Substitutions in a minibinder against a Kamptonema coagulation factor 5/8 type-like protein

The target is a putative coagulation factor 5/8 type-like protein from Kamptonema.

Target sequence: MSLDHDFLLLPEGKVNYTDYAKYFRRSCDLNSSRLIIDYDLISYLNDTLKWVPTLNPANPKDNLKEWQGYGLNLYGPTIINKQGAEVFHHVVWSWAQLFSKAPAKLQLTGSWMSDIDDEGVESEPYYEQLEFDRDMVVNNLITLATYADKTCSGDFFILHLGI

Starting binder sequence: MTKKEILRIFKEKVRENDLPPQEEREKIIFDNFDPKELKSFLKFSKEELKNFLGPGGDEKSVEEFLKKLKKKLGLK

The predicted pose of the binder on its target:
Amino acid sequence: MSLDHDFLLLPEGKVNYTDYAKYFRRSCDLNSSRLIIDYDLISYLNDTLKWVPTLNPANPKDNLKEWQGYGLNLYGPTIINKQGAEVFHHVVWSWAQLFSKAPAKLQLTGSWMSDIDDEGVESEPYYEQLEFDRDMVVNNLITLATYADKTCSGDFFILHLGI
Amino acid sequence: MTKKEILRIFKEKVRENDLPPQEEREKIIFDNFDPKELKSFLKFSKEELKNFLGPGGDEKSVEEFLKKLKKKLGLK
């Protein structure tokens, strides 16, 4: 029902990138290194998340290097490994430090929105207004930074599932 | 209908045990969404559609999806 992004920290070499479905839908609920972040927050950060080198394991290409891209997938899996971990750390850590200075009710301007009525007429557009618990947002971003630190060593990778 | 509402409907239509491959996502959209729901996909940018249609999506796939969508809606 809710729109969320899931992040798992998994051991590099012991988990095959193409086995992602096993770790998201069926076994992820038992993994203590799983973090769930609201869709709207990830969307707010997205322009900066596009700086992160990532791998697309559901890409039908012949070899792993052709899986390379940038940023997180809206739907489906994304891998952040040692190659992208430093950039991912900088992005999420920097946002955590910035948001730590915000009021306890973190208010952000979200996406440009409009509705279409039954006759196909588009409503007057508006910006969605978002509200989060500042401490929860900061703590979640620091946790992601911790995942990124462990990934920088090459011992782990981060498996992300969009909505 | 907003972008988020259409994404929630899509998430509800995907079975928990299945992560549909890119080529099946287009089929799921056309098979399970009515015209009002389909119209809301026009609010997505080309970049957003590429990201949504799949991690291996390409610009050709997005262009083909948009052509089919506009044809189904009676546009251009």
């Amino acid at each position: 029902m809710s729109l969320d992004h899931d992040f798992l920290l998994l051991p590099e070499g012991k988990v095959n990138y193409t086995d992602y479905a096993k770790y998201f839908r069926r076994s992820c609920d038992l993994n203590s290194s799983r973090l769930i972040i609201d869709y709207d927050l990830i969307s707010y950060l997205n322009d900066t998340l596009k700086w992160v080198p990532t791998l697309n394991p559901a890409n039908p290409k012949d070899n792993l290097k052709e899986w390379q891209g940038y940023g997180l997938n809206l739907y489906g899996p994304t891998i952040i490994n040692k190659q992208g971990a430093e950039v991912f750390h900088h992005v999420v850590w920097s946002w955590a430090q910035l948001f730590s200075k915000a009021p306890a009710k973190l208010q952000l301007t979200g996406s440009w929105m409009s509705d279409i009525d039954d006759e196909g007429v588009e409503s007057e557009p508006y910006y969605e207004q978002l509200e989060f618990d500042r401490d929860m947002v900061v703590n979640n971003l620091i946790t992601l930074a911790t995942y990124a630190d462990k990934t920088c060593s090459g011992d782990f990778f981060i498996l992300h599932l969009g909505i | 209908m907003t972008k988020k509402e259409i994404l929630r409907i899509f998430k509800e239509k995907v079975r928990e045990n299945d992560l549909p491959p890119q080529e099946e996502r287009e089929k799921i959209i056309f098979d399970n969404f009515d015209p009002k729901e389909l119209k809301s996909f026009l609010k997505f940018s080309k970049e957003e559609l590429k990201n949504f249609l799949g991690p291996g999506g390409d610009e050709k796939s997005v262009e083909e999806f948009l052509k089919k969508l506009k044809k189904k809606l009676g546009l251009k």

All structures and binding effects described here come from computed models of the complex, not from measurements.

Binding under F10R/K11R/N17T is predicted to be greatly impaired, so the starting design remains the reference. In the binder's first helix, Phe10 originally lies against target Tyr75, while Lys11 touches target Ile163 and hydrogen-bonds to the Ser2 backbone. The mutant has no reliable pose, but a charged arginine is plausibly a poor replacement for a ring in a nonpolar contact.

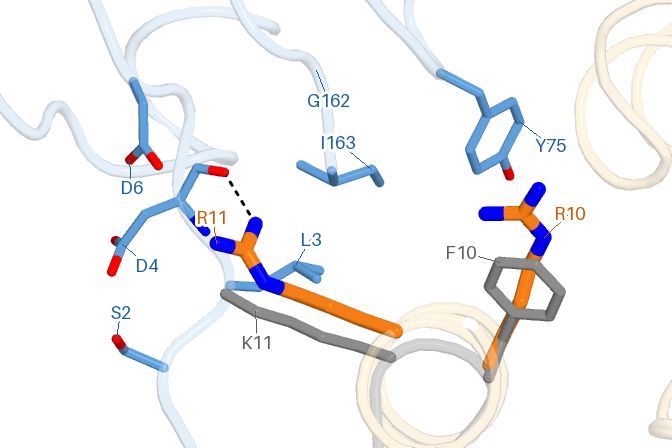
Binder substitutions F10R and K11R near target Ser2, Tyr75 and Ile163, with old side chains gray, new ones orange and target residues blue. In every panel, a dashed line is a polar contact in that particular model; the discussion ignores those that don't recur across predictions.

In the F10V/P55V mutant, the modelled association is weaker than in the reference. Valine offers target Tyr75 less surface than Phe10 does, and lacks the rigidity of Pro55, a binder loop residue resting against target Asn56 and Ala58. Either could matter, as the mutant cannot be placed with confidence.

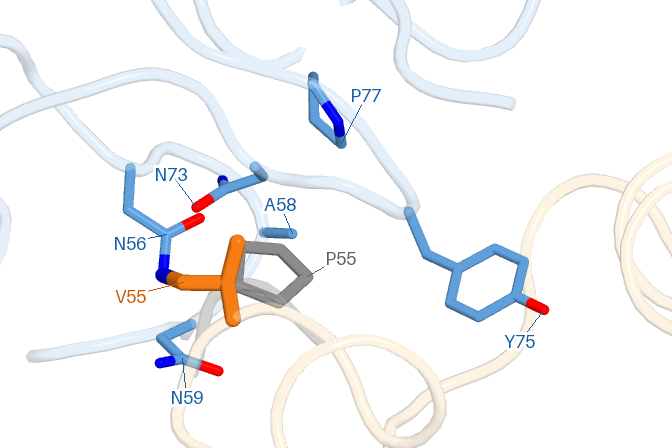
P55V beside target Asn56, Ala58 and Asn59.

Calculations indicate that R8L/E12A/P55V disfavors complex formation. Binder Leu8 keeps the old arginine's contact with target Leu3 and adds Ser2, but Val55 only grazes target Asn59. The binder shifts, and its Phe10 and Arg25 both leave target Tyr75, which may outweigh the gains elsewhere.

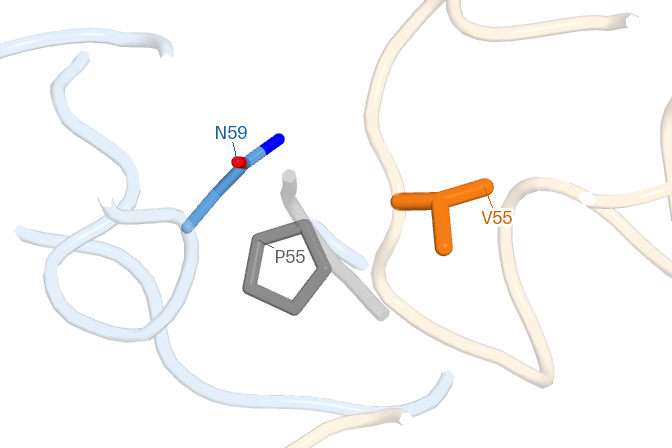
P55V near target Asn59, with the old binder laid onto the new pose.

Predicted binding is impaired under R8K/E47L. Binder Lys8 keeps the positive charge but scarcely reaches target Leu3, and Leu47 in helix 4 finds no steady partner. As the pose moves, binder Phe10 and Phe52 lose target Tyr75 and Leu74, respectively. New polar bonds apparently do not compensate.

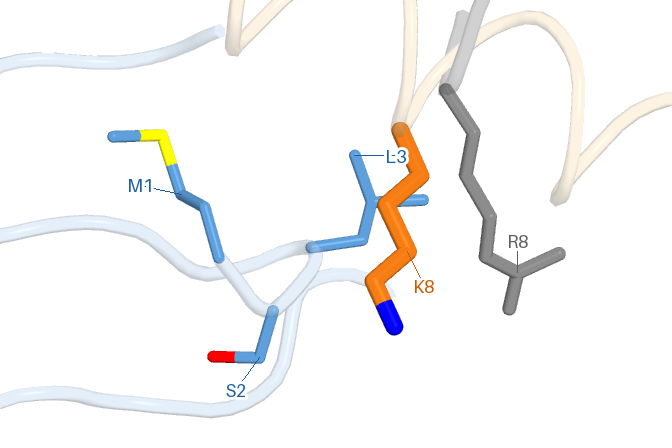
R8K near target Met1, Ser2 and Leu3.

The E12I/D18V/F52A mutant is expected to bind far more weakly than the reference. The two binder acids are marginal to the interface, whereas Phe52 in helix 4 leans on target Leu74. Removing that ring is a plausible cause, though no trustworthy pose emerges to support it.

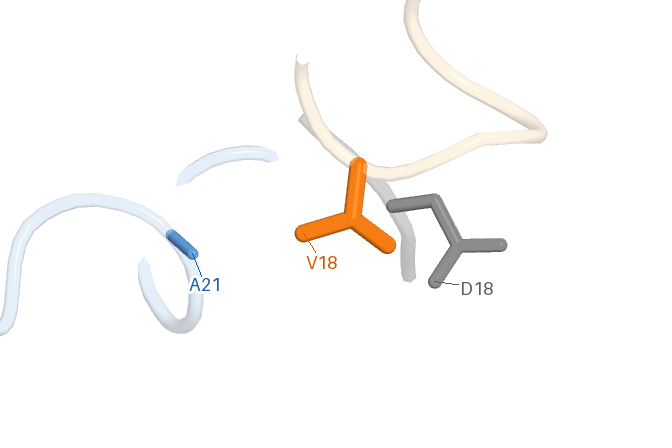
D18V near target Ala21.

The models suggest that L7F/R15K/F52I disfavors the complex. Binder Leu7 nestles among target Leu3, Tyr39, Leu74 and Ile163, where phenylalanine may be too bulky, and Ile52 replaces the flat ring beside target Leu74 with a branched chain. The mutant's placement is uncertain, so neither explanation is established.

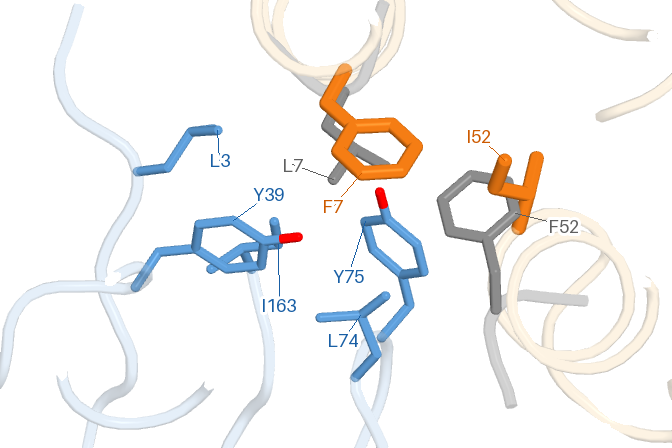
L7F and F52I among target Leu3, Tyr39, Leu74, Tyr75 and Ile163.

Binding under E24N/N51S is predicted to improve, and this mutant becomes the reference. Binder loop position 24 has no steady target contact before or after. In helix 4, Asn51 lies against target Leu74, whereas the smaller Ser51 just brushes Tyr75. The binder resettles, its Gln22 meeting target Phe24 and hydrogen-bonding to the Ile163 backbone. The benefit may come from this repositioning.

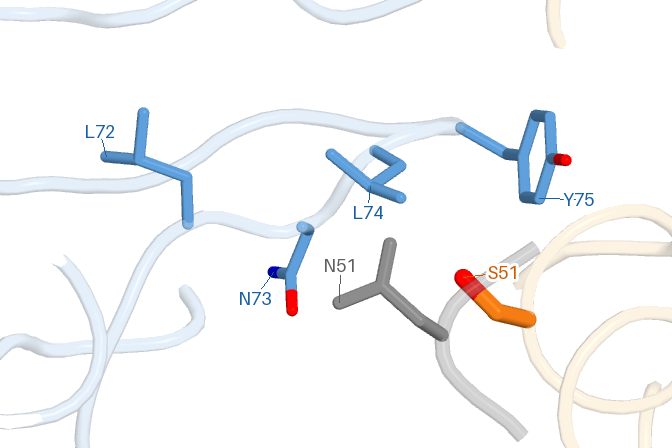
N51S beside target Asn73, Leu74 and Tyr75.

In Q22D/R25L/S40Q, the computed association is stronger than in the reference, and all three substitutions are carried forward. Binder Asp22 gives up the glutamine's contacts to hydrogen-bond with target Tyr20. In the same loop, Leu25 trades the arginine's hydrogen bonds for nonpolar contact with target Tyr75. In helix 3, Gln40 reaches where serine does not, touching target Ile116 and bonding to the Ser114 backbone. The pose also shifts, returning binder Phe10 and Val14 to target Tyr75, so no single substitution can take the credit.

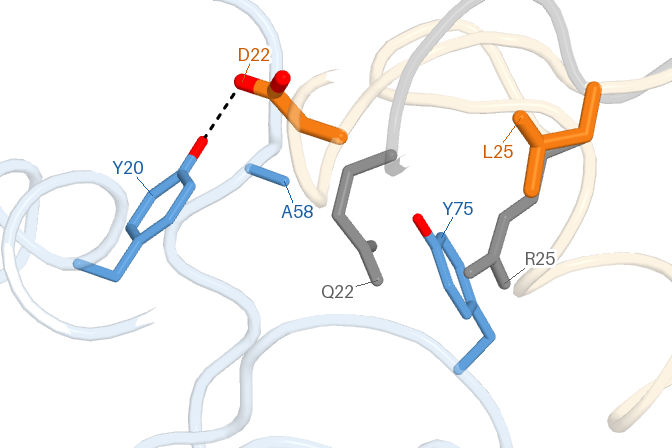
Q22D and R25L near target Tyr20 and Tyr75, with the old binder laid onto the new pose.

Calculations show D22E/K36Y strongly disfavoring complex formation. Binder Glu22, one carbon longer than aspartate, loses the hydrogen bond to target Tyr20. In helix 3, Lys36 runs along the target's acidic Asp118–Gly120 loop, while Tyr36 bonds to Asp115 instead. Both acid length and positive charge may matter here.

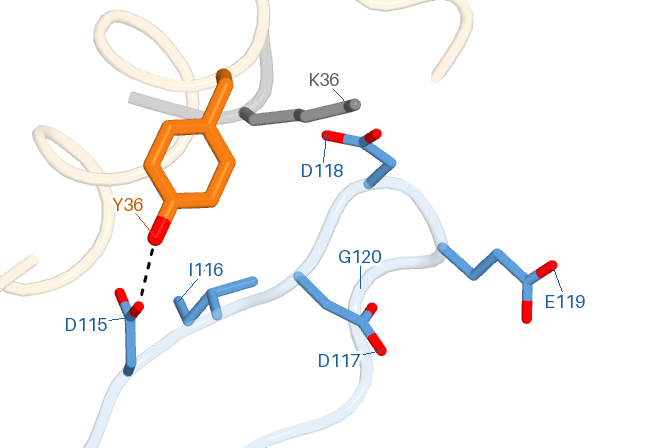
K36Y beside the target loop from Asp115 to Gly120.

Modelled binding is severely impaired under R15K/S51A. In the reference, binder Arg15 touches target Met1, and Ser51 now sits against target Asn73 and Tyr75, hydrogen-bonding to the latter's backbone. Alanine has no hydroxyl to offer, a possible explanation that the mutant's unresolved pose cannot confirm.

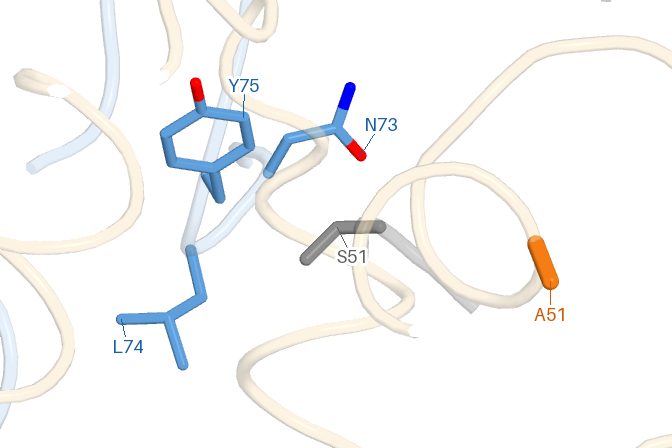
S51A near target Asn73, Leu74 and Tyr75, with the mutant laid onto the earlier design's pose.

The F10Y/K43Q/F52Y mutant is predicted to bind much more weakly than the reference. Both new tyrosines keep the old contacts with target Leu74 or Tyr75, although binder Val14 and Pro20 lose Tyr75. In helix 3, neutral Gln43 forfeits the lysine's salt bridge to target Glu122 and hydrogen bond to Ser114. The lost charge is one suspect, and hydroxyls added to a nonpolar patch are another.

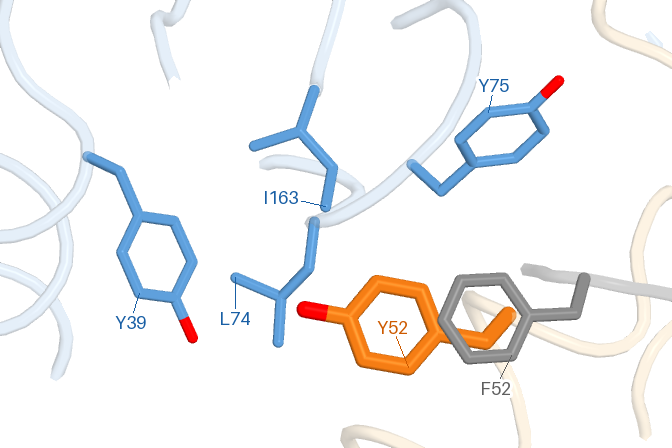
F52Y near target Tyr39, Leu74, Tyr75 and Ile163.

The models indicate that T2N/K27E favors complex formation, making this the new reference. At the binder's N-terminus, Asn2 retains the threonine's contact with target Met113 and exchanges a contact with Asp115 for a hydrogen bond to Tyr126. That bond is a likely contributor, though position 27 in helix 2, away from the interface, could act indirectly.

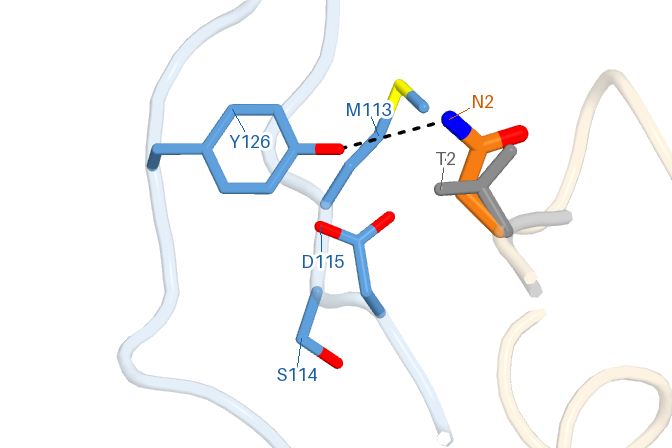
T2N near target Met113, Asp115 and Tyr126.

Binding under Q40T/E48V/G56W is expected to be greatly impaired. Binder Thr40 seems too short to keep the glutamine's bond to the target Ser114 backbone, and Val48 loses the glutamate's contact with target Leu74. Trp56 settles against target Pro60, but binder Asn2 also lets go of target Tyr126.

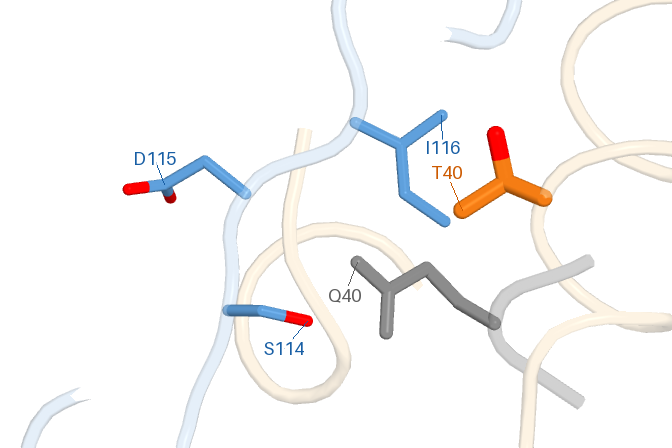
Q40T beside target Ser114, Asp115 and Ile116.

In K11E/P21Q/P55L, the computed association is far weaker than in the reference. Binder Glu11 reverses the charge and cannot donate the lysine's hydrogen bond to the target Ser2 backbone. Gln21 gains backbone bonds at the target's C-terminus but abandons the proline's contacts with target Tyr20 and Ala21, while Leu55 loses target Pro60. Replacing two prolines may also loosen the binder's loops.

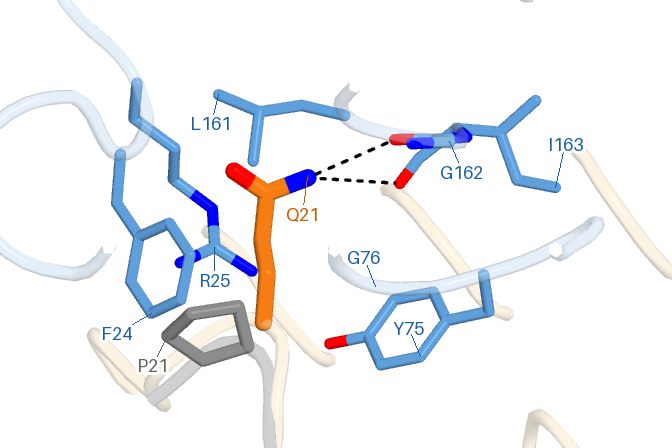
P21Q near target Phe24, Arg25, Tyr75, Gly162 and Ile163.

Calculations find N17K/K39R roughly neutral toward complex formation, and it is not adopted. Binder position 17 stays clear of the target. In helix 3, Arg39 keeps the lysine's contacts with target Ile116 and Gly120 and adds a salt bridge to Glu122. This is perhaps offset by binder Lys36 losing its bond to the target Asp118 backbone.

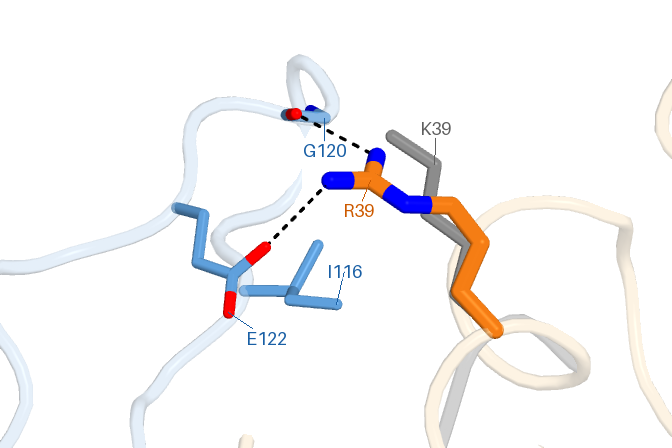
K39R near target Ile116, Gly120 and Glu122.

Predicted binding is preserved under R15E/L66K, and the reference is unchanged. Binder Glu15 loses the arginine's contact with target Met1 and only skims target Arg25, while position 66 in helix 5 remains outside the interface. The Arg15 contact thus appears dispensable.

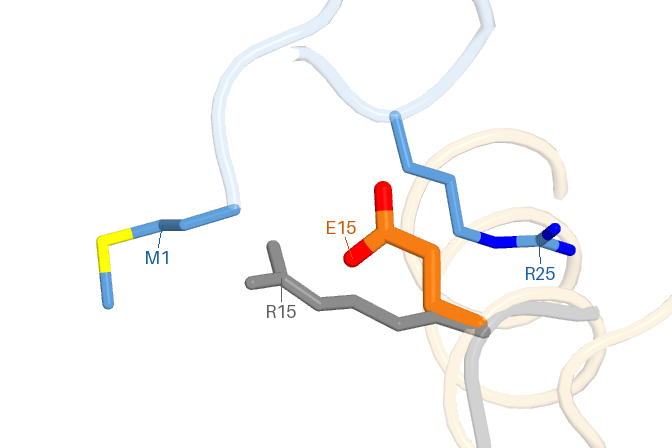
R15E near target Met1 and Arg25.

The best design overall carries T2N/Q22D/E24N/R25L/K27E/S40Q/N51S. It has a confidently modelled interface and is predicted to bind far better than the start.

Final binder sequence: MNKKEILRIFKEKVRENDLPPDENLEEIIFDNFDPKELKQFLKFSKEELKSFLGPGGDEKSVEEFLKKLKKKLGLK

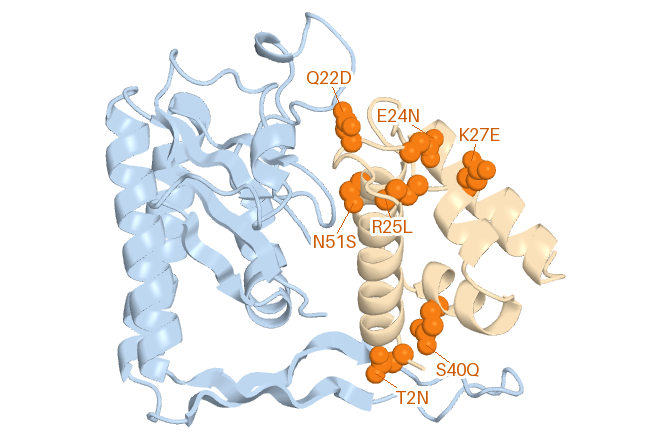
The final complex, with the target pale blue, the binder pale orange and side chains that differ from the start as orange spheres.

The predictions favor a binder that covers target Leu74 and Tyr75 with nonpolar side chains, here Val14, Leu25 and Phe52, with a small hydroxyl-bearing residue at 51 beside them. Binder Leu7 fits among target Leu3, Tyr39 and Ile163. Around this core, the models favor polar groups of the right reach: binder Asn2 for target Tyr126, Asp22 for Tyr20, Gln40 for the Ser114 backbone and Lys11 for the Ser2 backbone. The target's acidic surface suits positive charges, with binder Lys4 facing Asp40 and Glu128, and residues 36, 39 and 43 lining the Ile116–Glu122 loop.

The predictions argue against replacing binder Phe10, Phe52, Pro21 or Pro55, removing the charges at 11, 36 or 43, or altering side-chain length at 22 or 40. Because every mutant combines several substitutions, these preferences are inferences rather than isolated effects.